A nanobody against a DUF4286 domain-containing protein

The starting design was a nanobody of 123 residues with no settled position on its target, a DUF4286 domain-containing protein from Cytophagales. All structures and binding outcomes described here were computed, and none was measured in the laboratory.

Target sequence: MVVYNVTMNVDSGIEKDWFQWMKDIHIKNVIETGYFVDCKVFQLISDEPQGTTYAFQYFADAYEDVLKYQEEHGARLQMEVVSRYGDKVMSFRTMLEQVHQHIG

Starting nanobody: EVQVVESGGGLVQPGGSLRLSCAASGFTSGTTVLSIAWYRQAPGNQHERVAIIYRDGYTIYPDSVKGRFTISRDNAKNTGYLQMNSLKSEDTAVYYCARRVIDRSSGEFARYWGQGTQVTVSS

Computed backbone of the complex, before any changes:
Amino acid sequence: MVVYNVTMNVDSGIEKDWFQWMKDIHIKNVIETGYFVDCKVFQLISDEPQGTTYAFQYFADAYEDVLKYQEEHGARLQMEVVSRYGDKVMSFRTMLEQVHQHIG
Amino acid sequence: EVQVVESGGGLVQPGGSLRLSCAASGFTSGTTVLSIAWYRQAPGNQHERVAIIYRDGYTIYPDSVKGRFTISRDNAKNTGYLQMNSLKSEDTAVYYCARRVIDRSSGEFARYWGQGTQVTVSS
Repeated sequence: MVVYNVTMNVDSGIEKDWFQWMKDIHIKNVIETGYFVDCKVFQLISDEPQGTTYAFQYFADAYEDVLKYQEEHGARLQMEVVSRYGDKVMSFRTMLEQVHQHIG
Repeated sequence: EVQVVESGGGLVQPGGSLRLSCAASGFTSGTTVLSIAWYRQAPGNQHERVAIIYRDGYTIYPDSVKGRFTISRDNAKNTGYLQMNSLKSEDTAVYYCARRVIDRSSGEFARYWGQGTQVTVSS
């Protein structure tokens, strides 16, 4: 299991509109590519002076799924956010490999 | 009711071949298949994905089976296939088919699993 983690810092002035659009449109567009099986969205718990930070965790079965997603769809889907919100949404991407699961 | 049924498993000697089938039924006309994948599980292990074919026809295989396994599909029959050649004892496992879909009327995603089919590679 690999997580394609997209961290977004969003300006407070557009946060409500942006999050609704992310839920209704963008996340569904990413999942519909077929390379991810799930998406979990987390808000950073902190006192940030410059906007609110969210983590969009897209779950894939393997690292190669994320690489192929990035090759075929990455630029287009990143531009979907950039063209709508510009510099009011700043993004950072990391990839995480699951190395252990403990079942409670 | 959606059903996914695997077939084609069995006992085979090392170096042999098997072809697995994954028939699906019960999808609505508004359902789009996003991917068909084959997973395997040996006792005490987690599922390992051994093949996937995406909606656009792109395929991925792990190194352990690349060059030996080939996934294909027949969309008209709602059926996926796994051709397994040059089988090794390490390929012994229960093989599962999984289908990921989106129902366009509800906007909901789903994954459906079959019951599994046993593949045993033994001399």

Residues were numbered sequentially along each chain, without an antibody numbering scheme. Each candidate was made from, and compared with, the best design so far, called the template. Every swap was in the nanobody.

The first candidate had serine in place of Arg100, in the third binding loop, CDR3. With the starting pose uncertain, the arginine had no identifiable partners. Predicted affinity decreased. The long, positive side chain may have offered something that a small hydroxyl group could not, but this candidate also lacked a reliable pose.

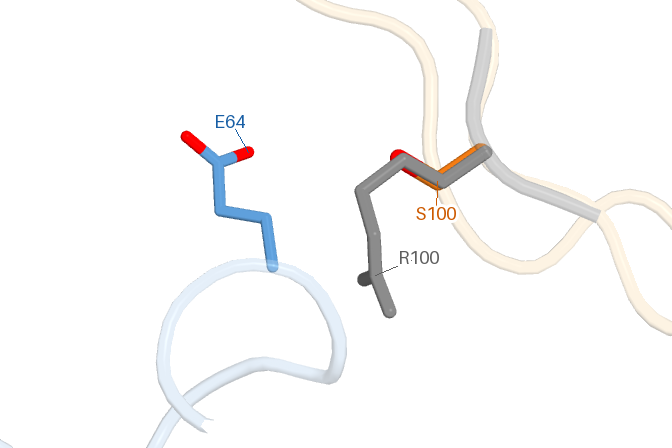
Serine in place of Arg100 near target Glu64, with the old binder laid onto the new pose, the old side chain gray, the new one orange and the target blue. Each close-up shows one of several predicted models, with close polar atoms joined by dashes; the description keeps to bonds found in a majority of the models.

Aspartate in place of the same Arg100 reversed the charge. The modelled interaction got weaker, and the placement stayed uncertain. Both results suggested a preference for arginine, without separating its charge from its reach.

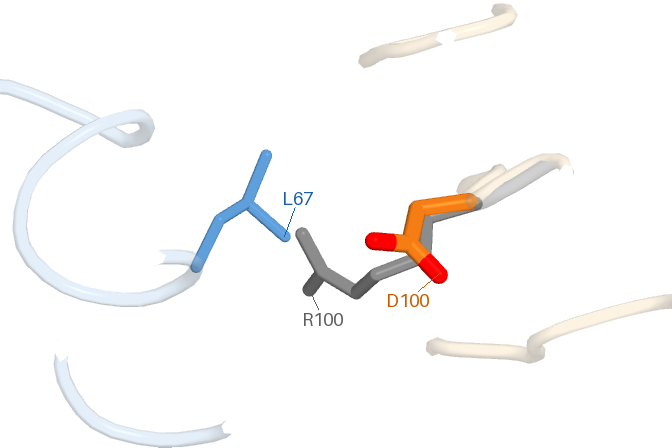
Aspartate in place of Arg100 near target Leu67, with the old binder laid onto the new pose.

The next candidate combined aspartate in place of Leu34, in CDR1, with histidine in place of Arg100. Neither original residue had defined contacts. The result was a predicted loss. No dependable pose emerged, and the cost could not be divided between the swaps.

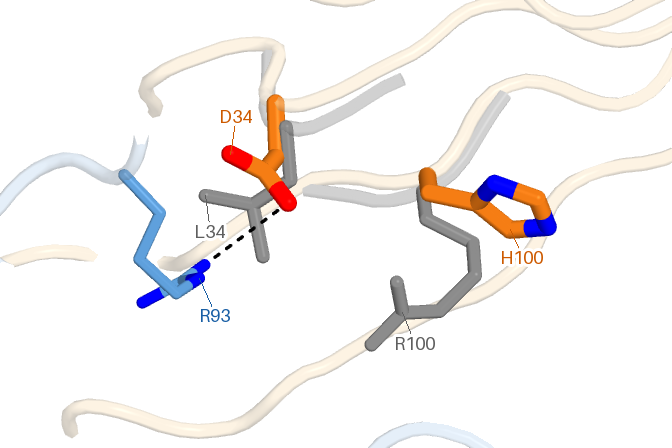
Aspartate in place of Leu34 and histidine in place of Arg100, with target Arg93 drawn and the old binder laid onto the new pose.

In CDR2, asparagine in place of Arg55 exchanged a charged residue, whose partners were unknown, for a shorter, neutral amide. This was expected to reduce affinity. There were again no trustworthy contacts to explain why.

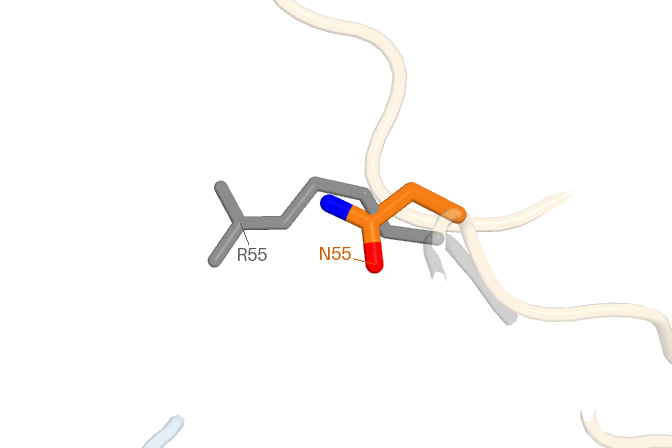
Asparagine in place of Arg55, with the old binder laid onto the new pose and no target residue near enough to draw.

Tyrosine in place of Arg111 put an aromatic ring at another CDR3 position without assigned partners. The swap was predicted to destabilize the complex. The pose remained too uncertain to supply a reason, and the starting design stayed the template.

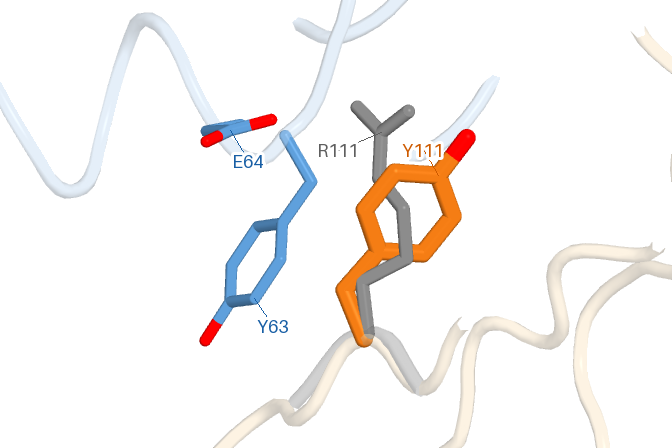
Tyrosine in place of Arg111 near target Tyr63 and Glu64, with the old binder laid onto the new pose.

Phenylalanine in place of Tyr54, in CDR2, came together with tyrosine in place of Arg104, in CDR3. Neither old residue had established contacts. Predicted affinity increased, and this candidate became the template. The nanobody now had a defined pose, in which Phe54 lay against target Gly34, Tyr35 and Asp65, while Tyr104 rested on target Glu32 and hydrogen-bonded to it. Removing a hydroxyl may have let the ring at position 54 sit more snugly, although neither swap was made alone and neither could be given the credit.

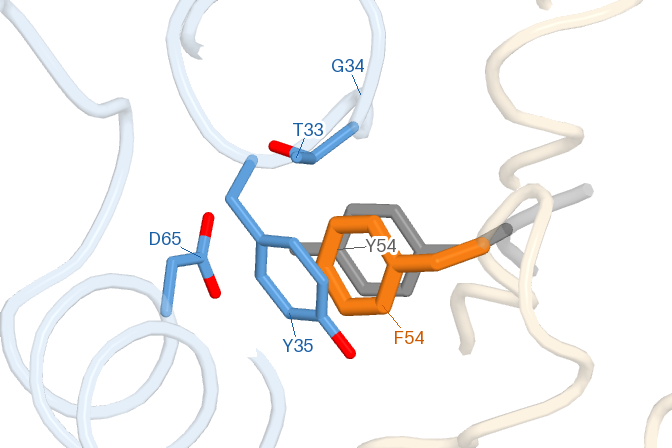
Phenylalanine in place of Tyr54, with target Thr33, Gly34, Tyr35 and Asp65.

In this template, the nanobody's Leu34 leaned on target Glu32. Tryptophan in place of Leu34 brought a large predicted loss, and the pose became uncertain again. The double ring was probably too bulky for the space that leucine occupied.

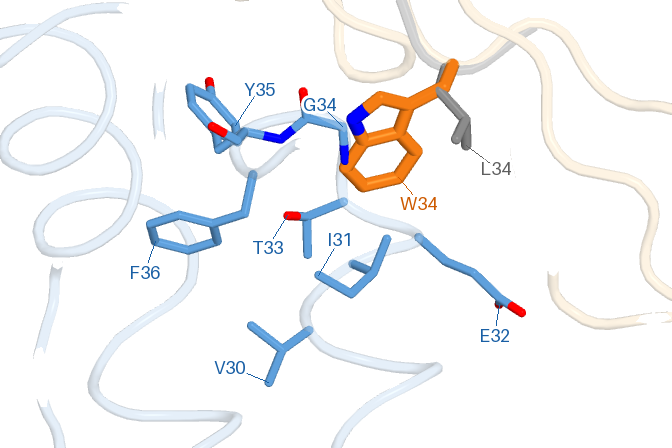
Tryptophan in place of Leu34, laid onto the earlier pose beside the target stretch from Val30 to Phe36.

Histidine in place of Tyr104 changed the ring that had packed against and hydrogen-bonded to target Glu32. Predicted affinity was essentially unchanged, and the template was kept. Histidine only grazed the glutamate, which suggested that the tyrosine's hydrogen bond contributed little. A polar contact can be worth little when water would serve both partners about as well.

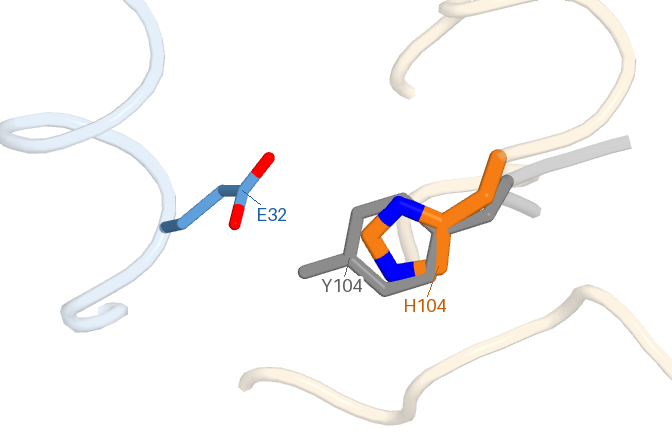
Histidine in place of Tyr104, beside target Glu32.

Another candidate carried proline in place of Leu34, the CDR1 neighbour of target Glu32. The modelled interaction became much weaker, with no reliable placement. Proline restricts the backbone and reaches less far than leucine, so it may have disturbed both the loop and its packing.

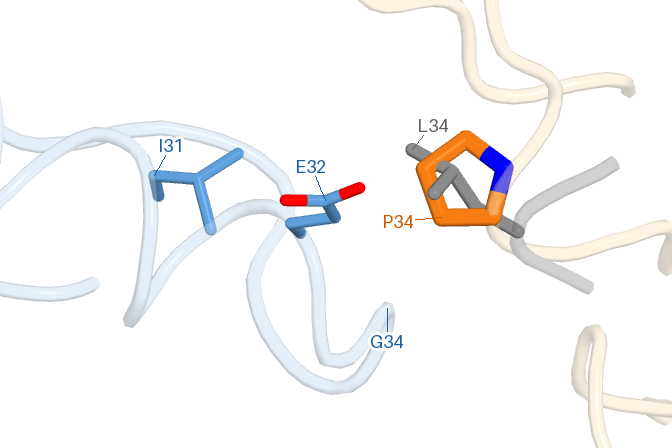
Proline in place of Leu34, with target Ile31, Glu32 and Gly34.

Methionine in place of Phe54 was then paired with asparagine in place of Arg55. The phenylalanine had covered target Gly34, Tyr35 and Asp65, and the arginine had hydrogen-bonded to the backbone of target Glu32. Together the swaps were expected to reduce affinity, and the new contacts could not be trusted. A flexible chain may have been a poor substitute for a flat ring, or asparagine may have fallen short of the target backbone.

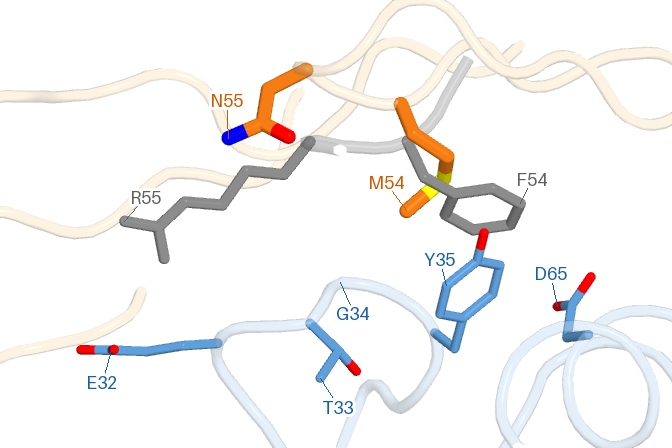
Methionine in place of Phe54 and asparagine in place of Arg55, with target Glu32, Thr33, Gly34, Tyr35 and Asp65.

Phenylalanine in place of Leu34 and tyrosine in place of Arg55 altered residues that both met target Glu32, one by packing and the other by a hydrogen bond to its backbone. Predicted affinity fell steeply, and the nanobody lost its defined position. The added rings may have crowded this part of the target, though either swap could have been responsible.

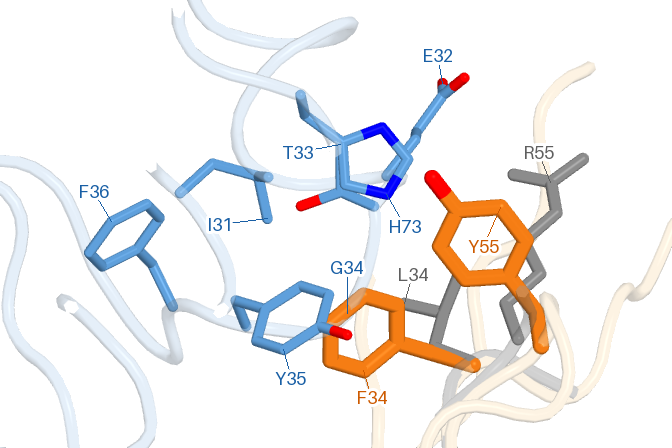
Phenylalanine in place of Leu34 and tyrosine in place of Arg55, laid onto the earlier pose with target Ile31 through Phe36 and His73.

Serine in place of Leu34 put a small polar group where leucine had touched target Glu32. It was predicted to destabilize the complex greatly, and no clear pose remained. Since small, bulky and rigid replacements had all fared badly, the position seemed to need a hydrophobic side chain of about leucine's size and shape.

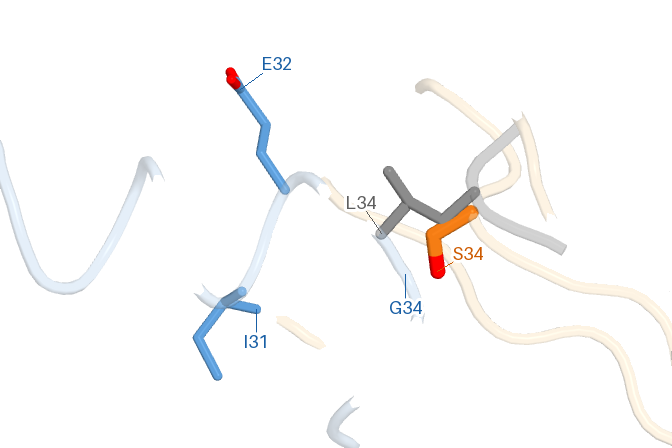
Serine in place of Leu34, with target Ile31, Glu32 and Gly34.

Leucine in place of Arg55 changed only the residue that bonded to the backbone of target Glu32. A large predicted loss followed, along with an unsettled pose. Leucine's side chain cannot donate a hydrogen bond. Those of asparagine and tyrosine can, yet candidates carrying them had also lost ground, so arginine's reach, flexibility or charge probably mattered too.

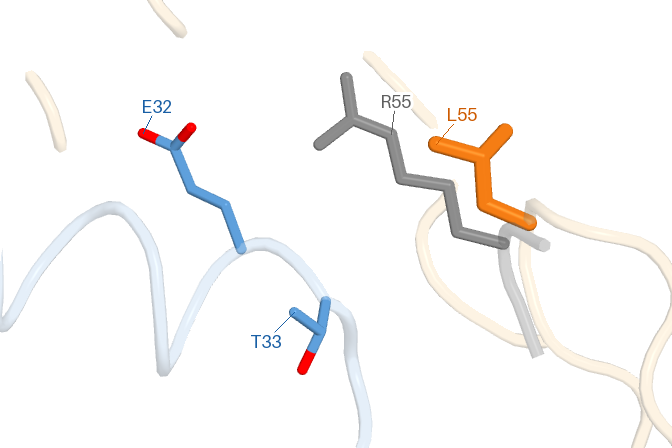
Leucine in place of Arg55, laid onto the earlier pose with target Glu32 and Thr33.

Further along CDR2, Tyr58 lay against Lys68 in a target helix. With valine in place of Tyr58, the modelled interaction became much stronger, and the swap was carried forward. Valine kept the contact with Lys68 and also packed against target Glu72, about a helical turn away. The compact, branched side chain may have let the loop settle closer to the helix than the large ring had allowed.

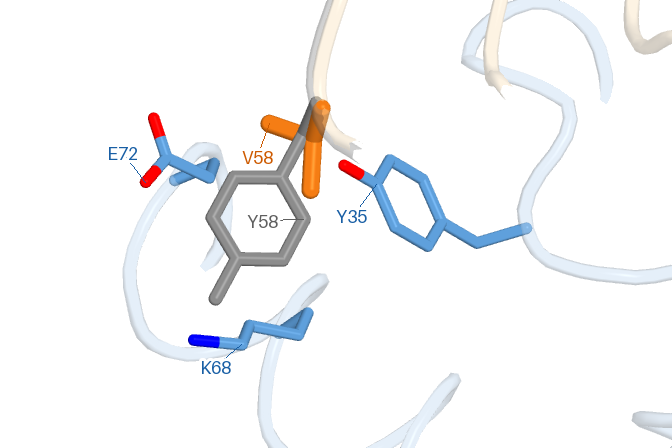
Valine in place of Tyr58, with target Tyr35, Lys68 and Glu72.

Tyrosine in place of Phe109 added a hydroxyl to a CDR3 ring that rested on target Ile31 and Glu32. This was expected to enhance affinity greatly, and the candidate became the template. Tyr109 preserved the packing and added a hydrogen bond to Glu32. The likely advantage was that a ring already seated on the target held its new donor within reach of the glutamate, at little cost in rearrangement.

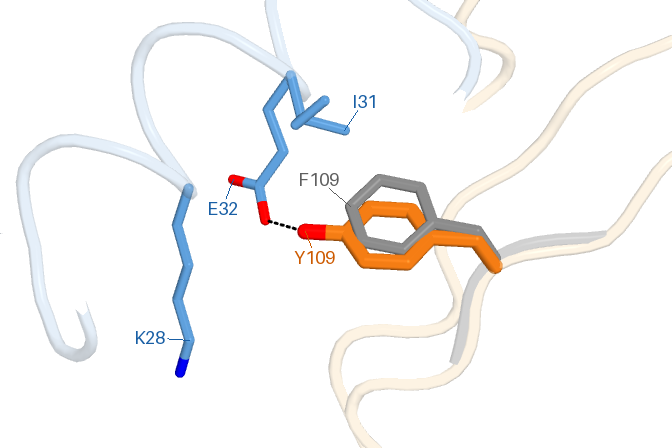
Tyrosine in place of Phe109, with target Lys28, Ile31 and Glu32.

Lysine in place of Phe54 set a flexible, positive side chain where the ring had met target Gly34, Tyr35 and Asp65. Predicted affinity decreased, so phenylalanine stayed. The lysine hydrogen-bonded to the backbone of Gly34, touched Tyr35 and formed a salt bridge with Asp65. Elsewhere, target Asp61 gained a hydrogen bond from nanobody Tyr39 and a salt bridge from nanobody Arg49, but lost its salt bridge with nanobody Arg111. The nanobody's Arg100 also lost its hydrogen bond to the backbone of target Gly34. The new polar contacts apparently did not repay the loss of the ring and of these CDR3 interactions.

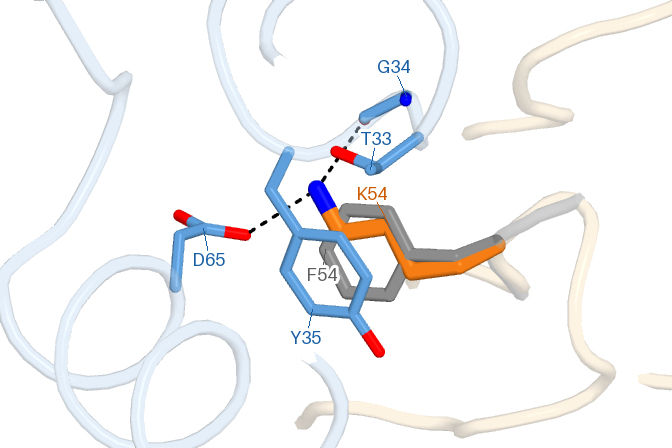
Lysine in place of Phe54, with target Thr33, Gly34, Tyr35 and Asp65.

The best design overall carried phenylalanine in place of Tyr54, valine in place of Tyr58, tyrosine in place of Arg104 and tyrosine in place of Phe109. It showed a large predicted gain over the start, and its interface was modelled with confidence.

Final nanobody: EVQVVESGGGLVQPGGSLRLSCAASGFTSGTTVLSIAWYRQAPGNQHERVAIIFRDGVTIYPDSVKGRFTISRDNAKNTGYLQMNSLKSEDTAVYYCARRVIDYSSGEYARYWGQGTQVTVSS

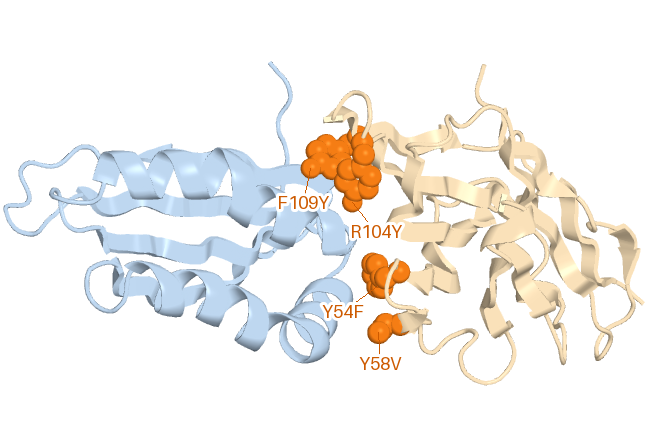
The whole final complex, with the target pale blue, the nanobody pale orange and the side chains that differ from the start as orange spheres.

Taken together, the predictions favored a binder that covered two stretches of the target, Ile31 to Val37 and Asp61 to His73. In the first, target Glu32 was the hub. It was best met by a medium-sized hydrophobic residue at nanobody position 34 (leucine), a long donor to its backbone at 55 (arginine), and a ring bearing a hydroxyl at 109 (tyrosine). Position 104 accepted tyrosine or histidine about equally. The nanobody's Arg100 bonded to the backbone of target Gly34 and Phe36 and lay against Val37, while a plain aromatic ring at position 54 bridged the two stretches.

Along the second stretch, the predictions favored compact, branched valine at position 58, near nanobody Ile60, which packed against target Glu64, Asp65 and Lys68. The nanobody's Arg49 and Arg111 paired with target Asp65 and Asp61 respectively, and its Asp56 hydrogen-bonded to target Tyr35 and His73 despite the like charge of nearby Glu72. Positions 49, 56 and 60 were never varied, so their importance remained open. The predictions argued against replacing Leu34 with bulky, small polar or rigid residues, against giving up the arginines at 55, 100 and 111, and against trading the ring at 54 for a flexible chain, even one that offered a salt bridge.